# Reshaping a minibinder against a Luteolibacter DUF393 domain-containing protein

The binder covered a largely helical surface of its target, a DUF393 domain-containing protein from Luteolibacter. A broad patch of aromatic and aliphatic side chains lay beside a stretch rich in arginine and histidine.

Target sequence: MKTLRFYIHPECERCRRLSHFHRRFDWQHRIEHTTRTPATGELKPGQVVAQDIESGEYFQGHRAIQALCRTIPLYRIFLPLFWLKPVRDKLDLQLSGCVNGLCEV

Starting binder, 89 residues: SEDYLSFFAIMIDAFAEAIEEFREEVEEAEEEGEEEEEAEEEKAELRHLEAMYARVRAHFRIMAAIMAADEEEEEDEEYERWWEEEEEN

Co-folded model of the target and the binder:
């Protein structure tokens, strides 16, 4: 049963490769990966959004990655790292849709 | 190259940087005459963080090795088919 919906931008090849990477460890098939637009609005390339399917709650930025880690058992070892502000800040920066001069929207 | 970096590599690097910054703060406090009890507490926390970093990094390296072996066997066609099947839902 799918429990998390993970939204990525269709033109972000890095995002698709990363989703493919996570699918290899989601052996219980709990994650639905999609390029559809979330209800929170259109994504910029590089941004991701996660949605808890049961509650409908959306997660953006580092919180989306945190939701992914709660969903894949092998990833749960990474959950304590989200308590560190530098980790959250670097994830939010990387997920802003602006990487090395690619911030044109 | 950078296209294969996972968010976890970014997280692990940020963790390492946070640990190094904390280590420098501990060393500066000792040079400035910080009390021994406070210094020992900081060193204990630093050792704890370093142990956690080692475990997390080792776990990530095993995952990355698994993916590298799989990528040597995968073809572009299989990747595109897999992604397309997910979008049908």
């Amino acid at each position: 049963m799918k429990t998390l919906r993970f939204y990525i931008h269709p033109e972000c090849e890095r995002c698709r490769r990363l989703s493919h990477f996570h699918r290899r460890f989601d052996w219980q098939h709990r994650i639905e990966h999609t390029t559809r637009t979330p209800a929170t609005g259109e994504l910029k390339p590089g941004q991701v959004v996660a949605q808890d399917i049961e509650s409908g709650e959306y997660f953006q930025g580092h919180r989306a990655i945190q939701a992914l880690c709660r969903t894949i058992p092998l990833y749960r070892i990474f959950l304590p790292l989200f308590w560190l502000k530098p980790v959250r800040d670097k994830l939010d920066l990387q997920l802003s849709g602006c990487v090395n001069g690619l911030c044109e929207v | 190259s950078e296209d294969y970096l996972s968010f976890f590599a970014i997280m692990i690097d940020a963790f390492a940087e946070a640990i190094e910054e904390f280590r420098e703060e501990v060393e500066e406090a000792e040079e400035e005459g910080e009390e021994e009890e406070e210094a020992e507490e900081e060193k204990a926390e630093l050792r704890h963080l370093e142990a956690m970093y080692a475990r997390v990094r080792a776990h990530f390296r095993i995952m990355a090795a698994i993916m590298a072996a799989d990528e040597e066997e995968e073809e572009d066609e299989e990747y595109e088919r897999w992604w397309e099947e997910e979008e049908e839902n």

Binder helices 1 and 2 covered the hydrophobic patch, including target F78, L81 and L91, while helix 3 lay against target R16, H20 and R23. All structures and outcomes here were computed, and binding was never measured.

Each mutant was compared with the template, the best design up to that point.

## 1. E71I

E71I ranked higher than the starting design and became the template. Neither side chain at this helix 2 position made steady contact with the target. Binder D76 gained a salt bridge to target R17, and binder Y79 a hydrogen bond to target E13, so the benefit may have been indirect.

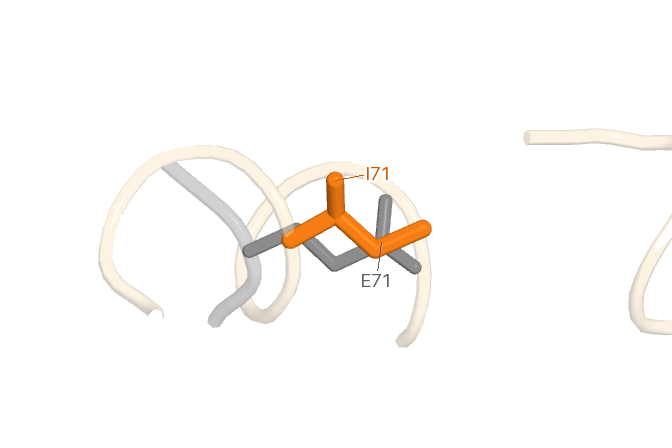
E71I, with the old side chain gray and the new one orange; target residues, otherwise blue, are too distant to appear. Throughout, dashed lines are the polar contacts of just the one model drawn; the text counts only contacts that most of the models share.

## 2. A14G

Predicted binding was stronger with A14G, which was kept. The helix 1 alanine had rested against target V87, whereas glycine only grazed target P86, V87 and K90. Glycine usually destabilizes a helix, but removing the methyl group may have let this one settle better: binder F7 now reached target L95, and binder I10 reached target L91.

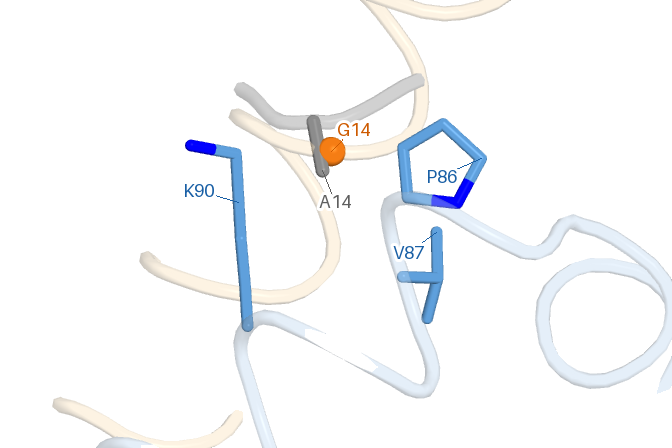
A14G beside target P86, V87 and K90.

## 3. I10P

I10P left computed binding about the same and was not kept. Proline touched target K90, L91 and Q94 just as isoleucine had, which may explain why helix 1 tolerated a residue that normally disrupts helices.

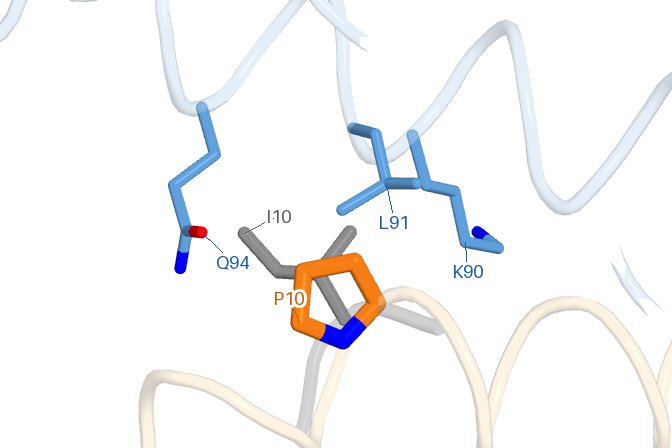
I10P with target K90, L91 and Q94.

## 4. D3R/S6R/H59F

Predicted affinity rose with D3R/S6R/H59F, making it the template. On helix 2, F59 gave up histidine's hydrogen bond to the target L74 backbone, but added target F25 and Y75 to its packing against L74, I77 and F78. A phenyl ring plausibly suited these nonpolar surroundings.

On helix 1, position 3 still hardly met the target, while R6 reached target E104. None of the substitutions was tested alone, so the gain belonged to the set.

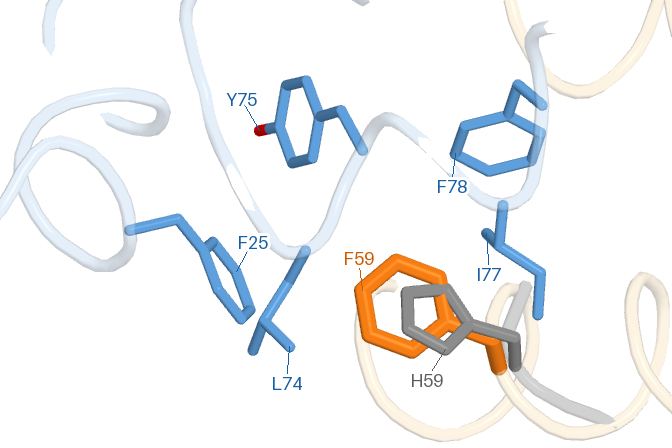
H59F among target F25, L74, Y75, I77 and F78.

## 5. F15L

F15L ranked level with the template and was set aside. The smaller side chain on helix 1 held on to target L81 but lost L84, suggesting that the ring's extra reach was dispensable.

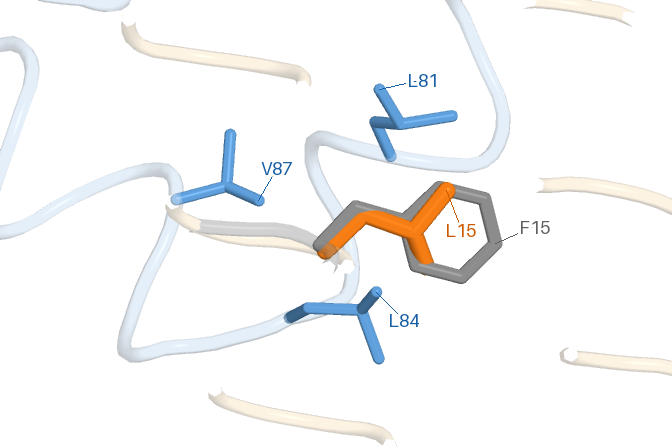
F15L near target L81, L84 and V87.

## 6. A69K

A69K made little difference to predicted binding and was dropped. Neither alanine nor lysine engaged the target from this helix 2 position, so the new charge had no evident partner there.

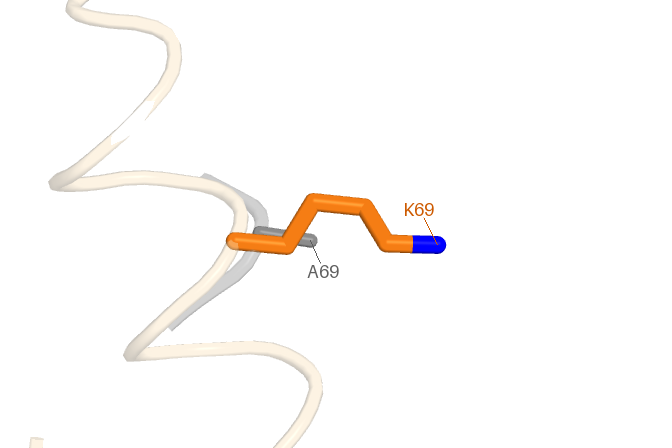
A69K, with no target residue near enough to show.

## 7. F7I/E86V

F7I/E86V was predicted to improve binding and was carried forward. On helix 1, I7 retained target I65 and L95, lost L18 and V48, and picked up L91. On helix 3, V86 still leaned on target H33, without glutamate's hydrogen bond to its backbone. Binder E78 also gained a salt bridge to target R23. Compact, branched side chains may have fitted better, though either substitution could have been responsible.

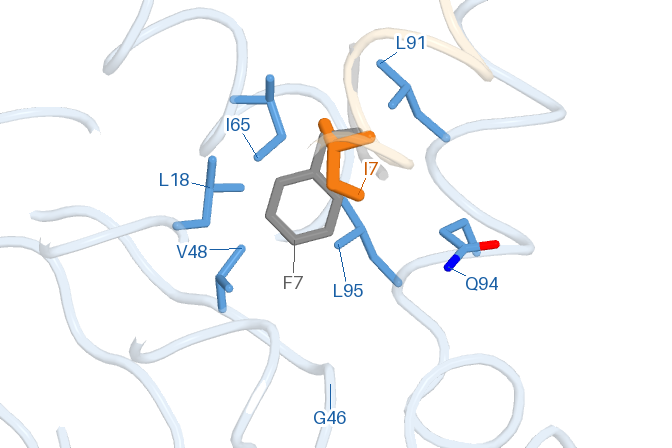
F7I amid target L18, G46, V48, I65, L91, Q94 and L95.

## 8. E34D/I66E/E87S

Computed binding went down with E34D/I66E/E87S, so the template stood. Loop position 34 had no lasting target contact in either form. On helix 2, E66 formed a salt bridge with target R24 but placed a charge against target F21 and F25. On helix 3, S87 lost glutamate's salt bridge to target R16 and hydrogen bond to target T35. Either interface change could have been costly.

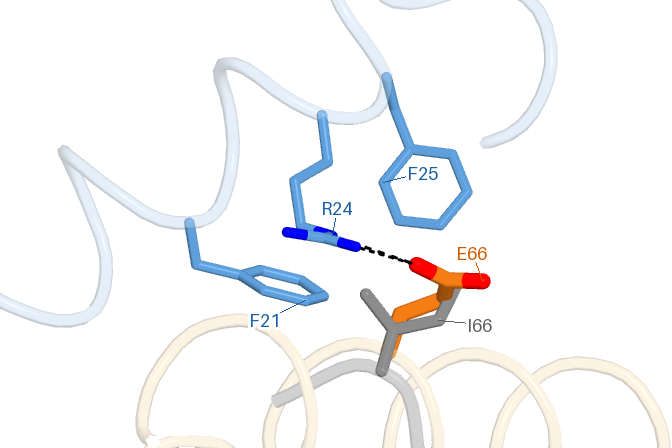
I66E against target F21, R24 and F25.

## 9. E87S

E87S alone also ranked lower and was rejected. Short, neutral serine again lost the bonds to target R16 and T35, suggesting that the site needed glutamate's reach and charge. This substitution could account for the previous result, leaving the effects of E34D and I66E unresolved.

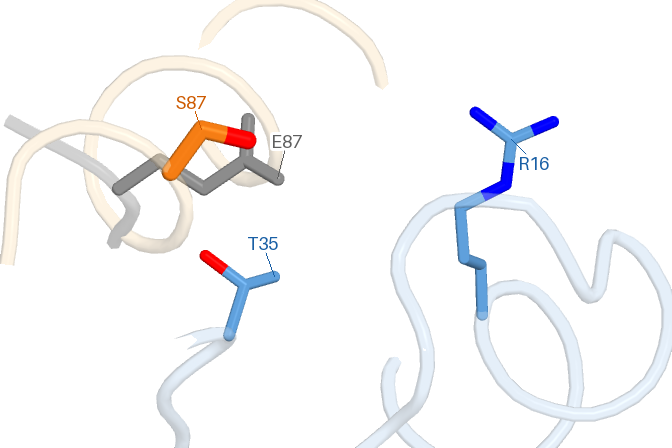
E87S with target R16 and T35.

## 10. Y4H/L5V/E78H

Predicted binding was weaker for Y4H/L5V/E78H, which was discarded. On helix 1, Y4 had lain against target R14 and R17, and L5 against target F21; their smaller replacements scarcely reached the target. On helix 3, H78 lost a hydrogen bond to target H20 and the salt bridge to target R23. Any of these losses may have contributed.

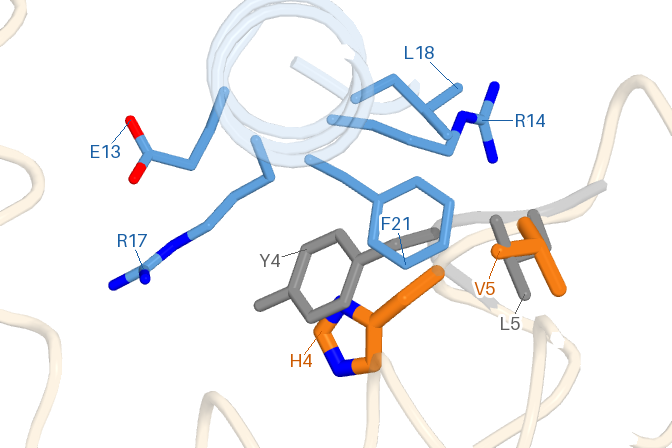
Y4H/L5V near target E13, R14, R17, L18 and F21.

## 11. D76I

D76I was predicted to impair binding and was not adopted. The helix 3 aspartate had paired with target R17, while isoleucine found no stable contact. Losing that charge pair was the likeliest cause, although binder D70 and E87 also lost polar contacts.

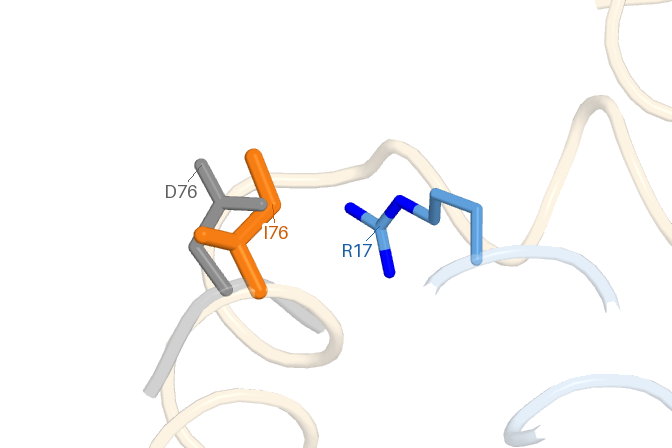
D76I beside target R17.

## 12. L5Q/V86A

Predicted affinity fell sharply with L5Q/V86A, and the template stayed. Binder L5 had covered target F21, and binder V86 target H33. A polar glutamine and a short alanine may have loosened both helix 1 and helix 3, but the mutant could not be placed reliably on the target, so its contacts were unknown.

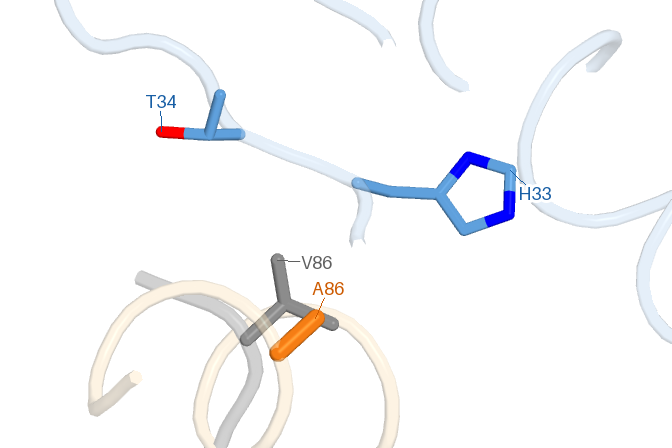
V86A with target H33 and T34.

## 13. E17D

With E17D, computed binding held steady and the template was unchanged. The shorter acid on helix 1 lost contact with target P86 but preserved the salt bridge to target K90, so its length appeared to matter little.

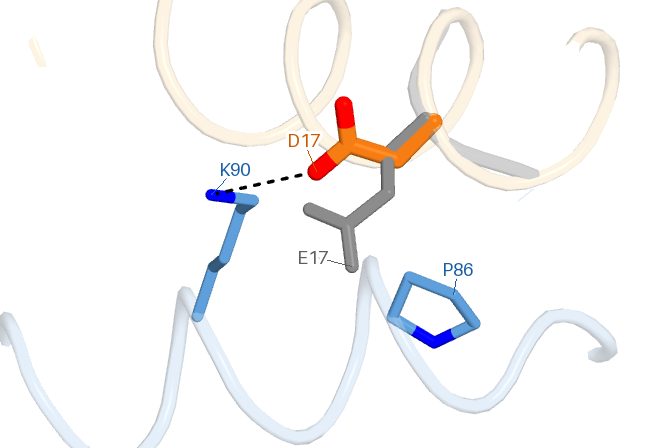
E17D near target P86 and K90.

## 14. A18W

A18W ranked about the same and was not retained. Tryptophan on helix 1 met target L84 and P86, as alanine had. The site evidently had room for a large ring but offered it no new partner.

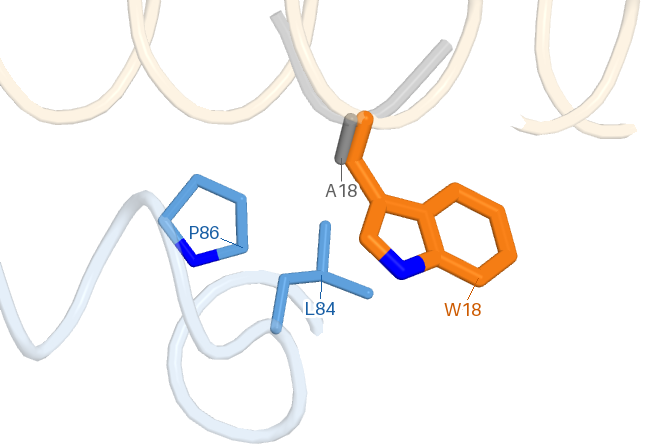
A18W against target L84 and P86.

## 15. R6Q/D70M

Predicted affinity hardly moved with R6Q/D70M, which was set aside. On helix 1, Q6 replaced a like-charge approach to target R14 with a hydrogen bond, but lost arginine's bond to target Q94. On helix 2, M70 exchanged salt bridges to target R23 and R24 for packing against target F21 and R24. Gains and losses may have cancelled.

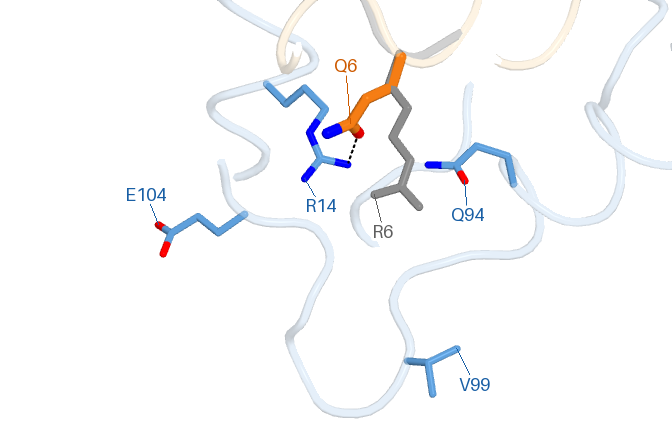
R6Q among target R14, Q94, V99 and E104.

## 16. A18V

A18V left predicted binding essentially unchanged, so alanine stayed. Valine touched target L84 and P86, like alanine and tryptophan, again suggesting that extra bulk added nothing here.

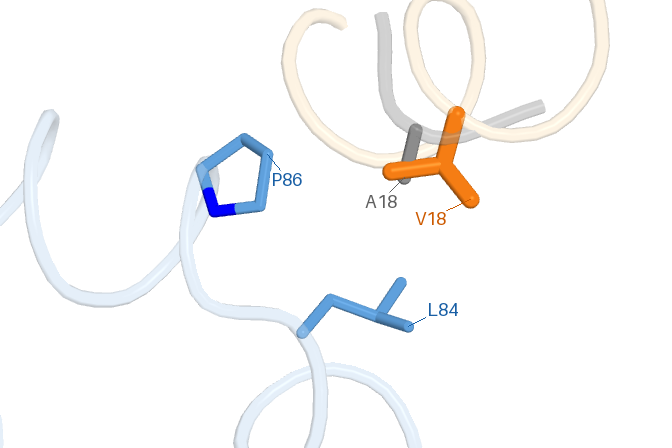
A18V beside target L84 and P86.

## 17. E17H/M63L/E78V

E17H/M63L/E78V ranked lower and was not kept. On helix 2, L63 preserved methionine's contacts with target F21, F25, Y75 and F78. Binder H17 lost the salt bridge to target K90, which paired with binder D13 instead, and binder V78 lost the bonds to target H20 and R23. Both mutants that replaced binder E78 ranked lower, hinting that this acid mattered, though neither isolated it.

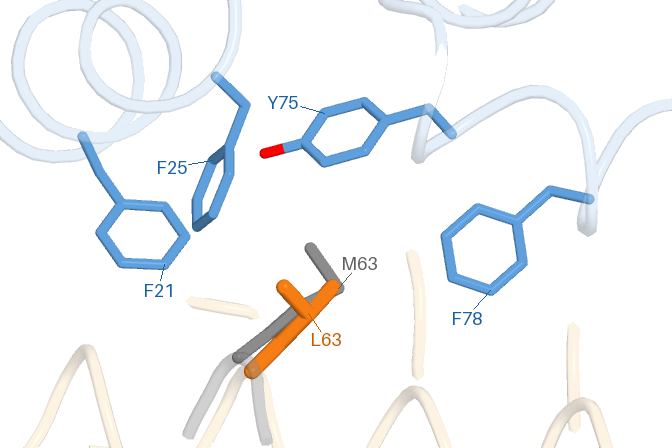
M63L among target F21, F25, Y75 and F78.

## The best design

Mutant 7 was the best overall and ranked far higher than the start. It carried D3R/S6R/F7I/A14G/H59F/E71I/E86V.

Final sequence: SERYLRIFAIMIDGFAEAIEEFREEVEEAEEEGEEEEEAEEEKAELRHLEAMYARVRAFFRIMAAIMAADIEEEEDEEYERWWEEVEEN

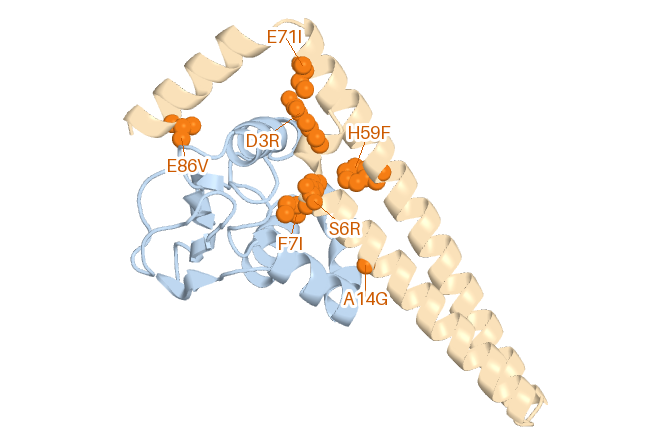
The final complex, with the target pale blue, the binder pale orange and side chains that differ from the start as orange spheres.

## What this target wants from a binder

The predictions favored nonpolar side chains over the hydrophobic patch: binder I7, F8 and M11 on helix 1, and V56, F59 and M63 on helix 2. Binder Y4 and L5 extended the packing, as did Y79, W82, W83 and V86 on helix 3. Support for these came from contacts or combined substitutions, whereas binder G14 and I71 each helped alone, despite little or no contact.

Along the basic stretch, the predictions favored acids: binder D76 opposite target R17, binder E87 opposite target R16 and, less certainly, binder E78 opposite target R23. They argued against removing these charges and, more tentatively, against smaller or more polar residues at binder positions 4 and 5. Binder positions 10, 15, 18 and 69 tolerated the substitutions tried, and position 17 accepted either acid, all without predicted gain.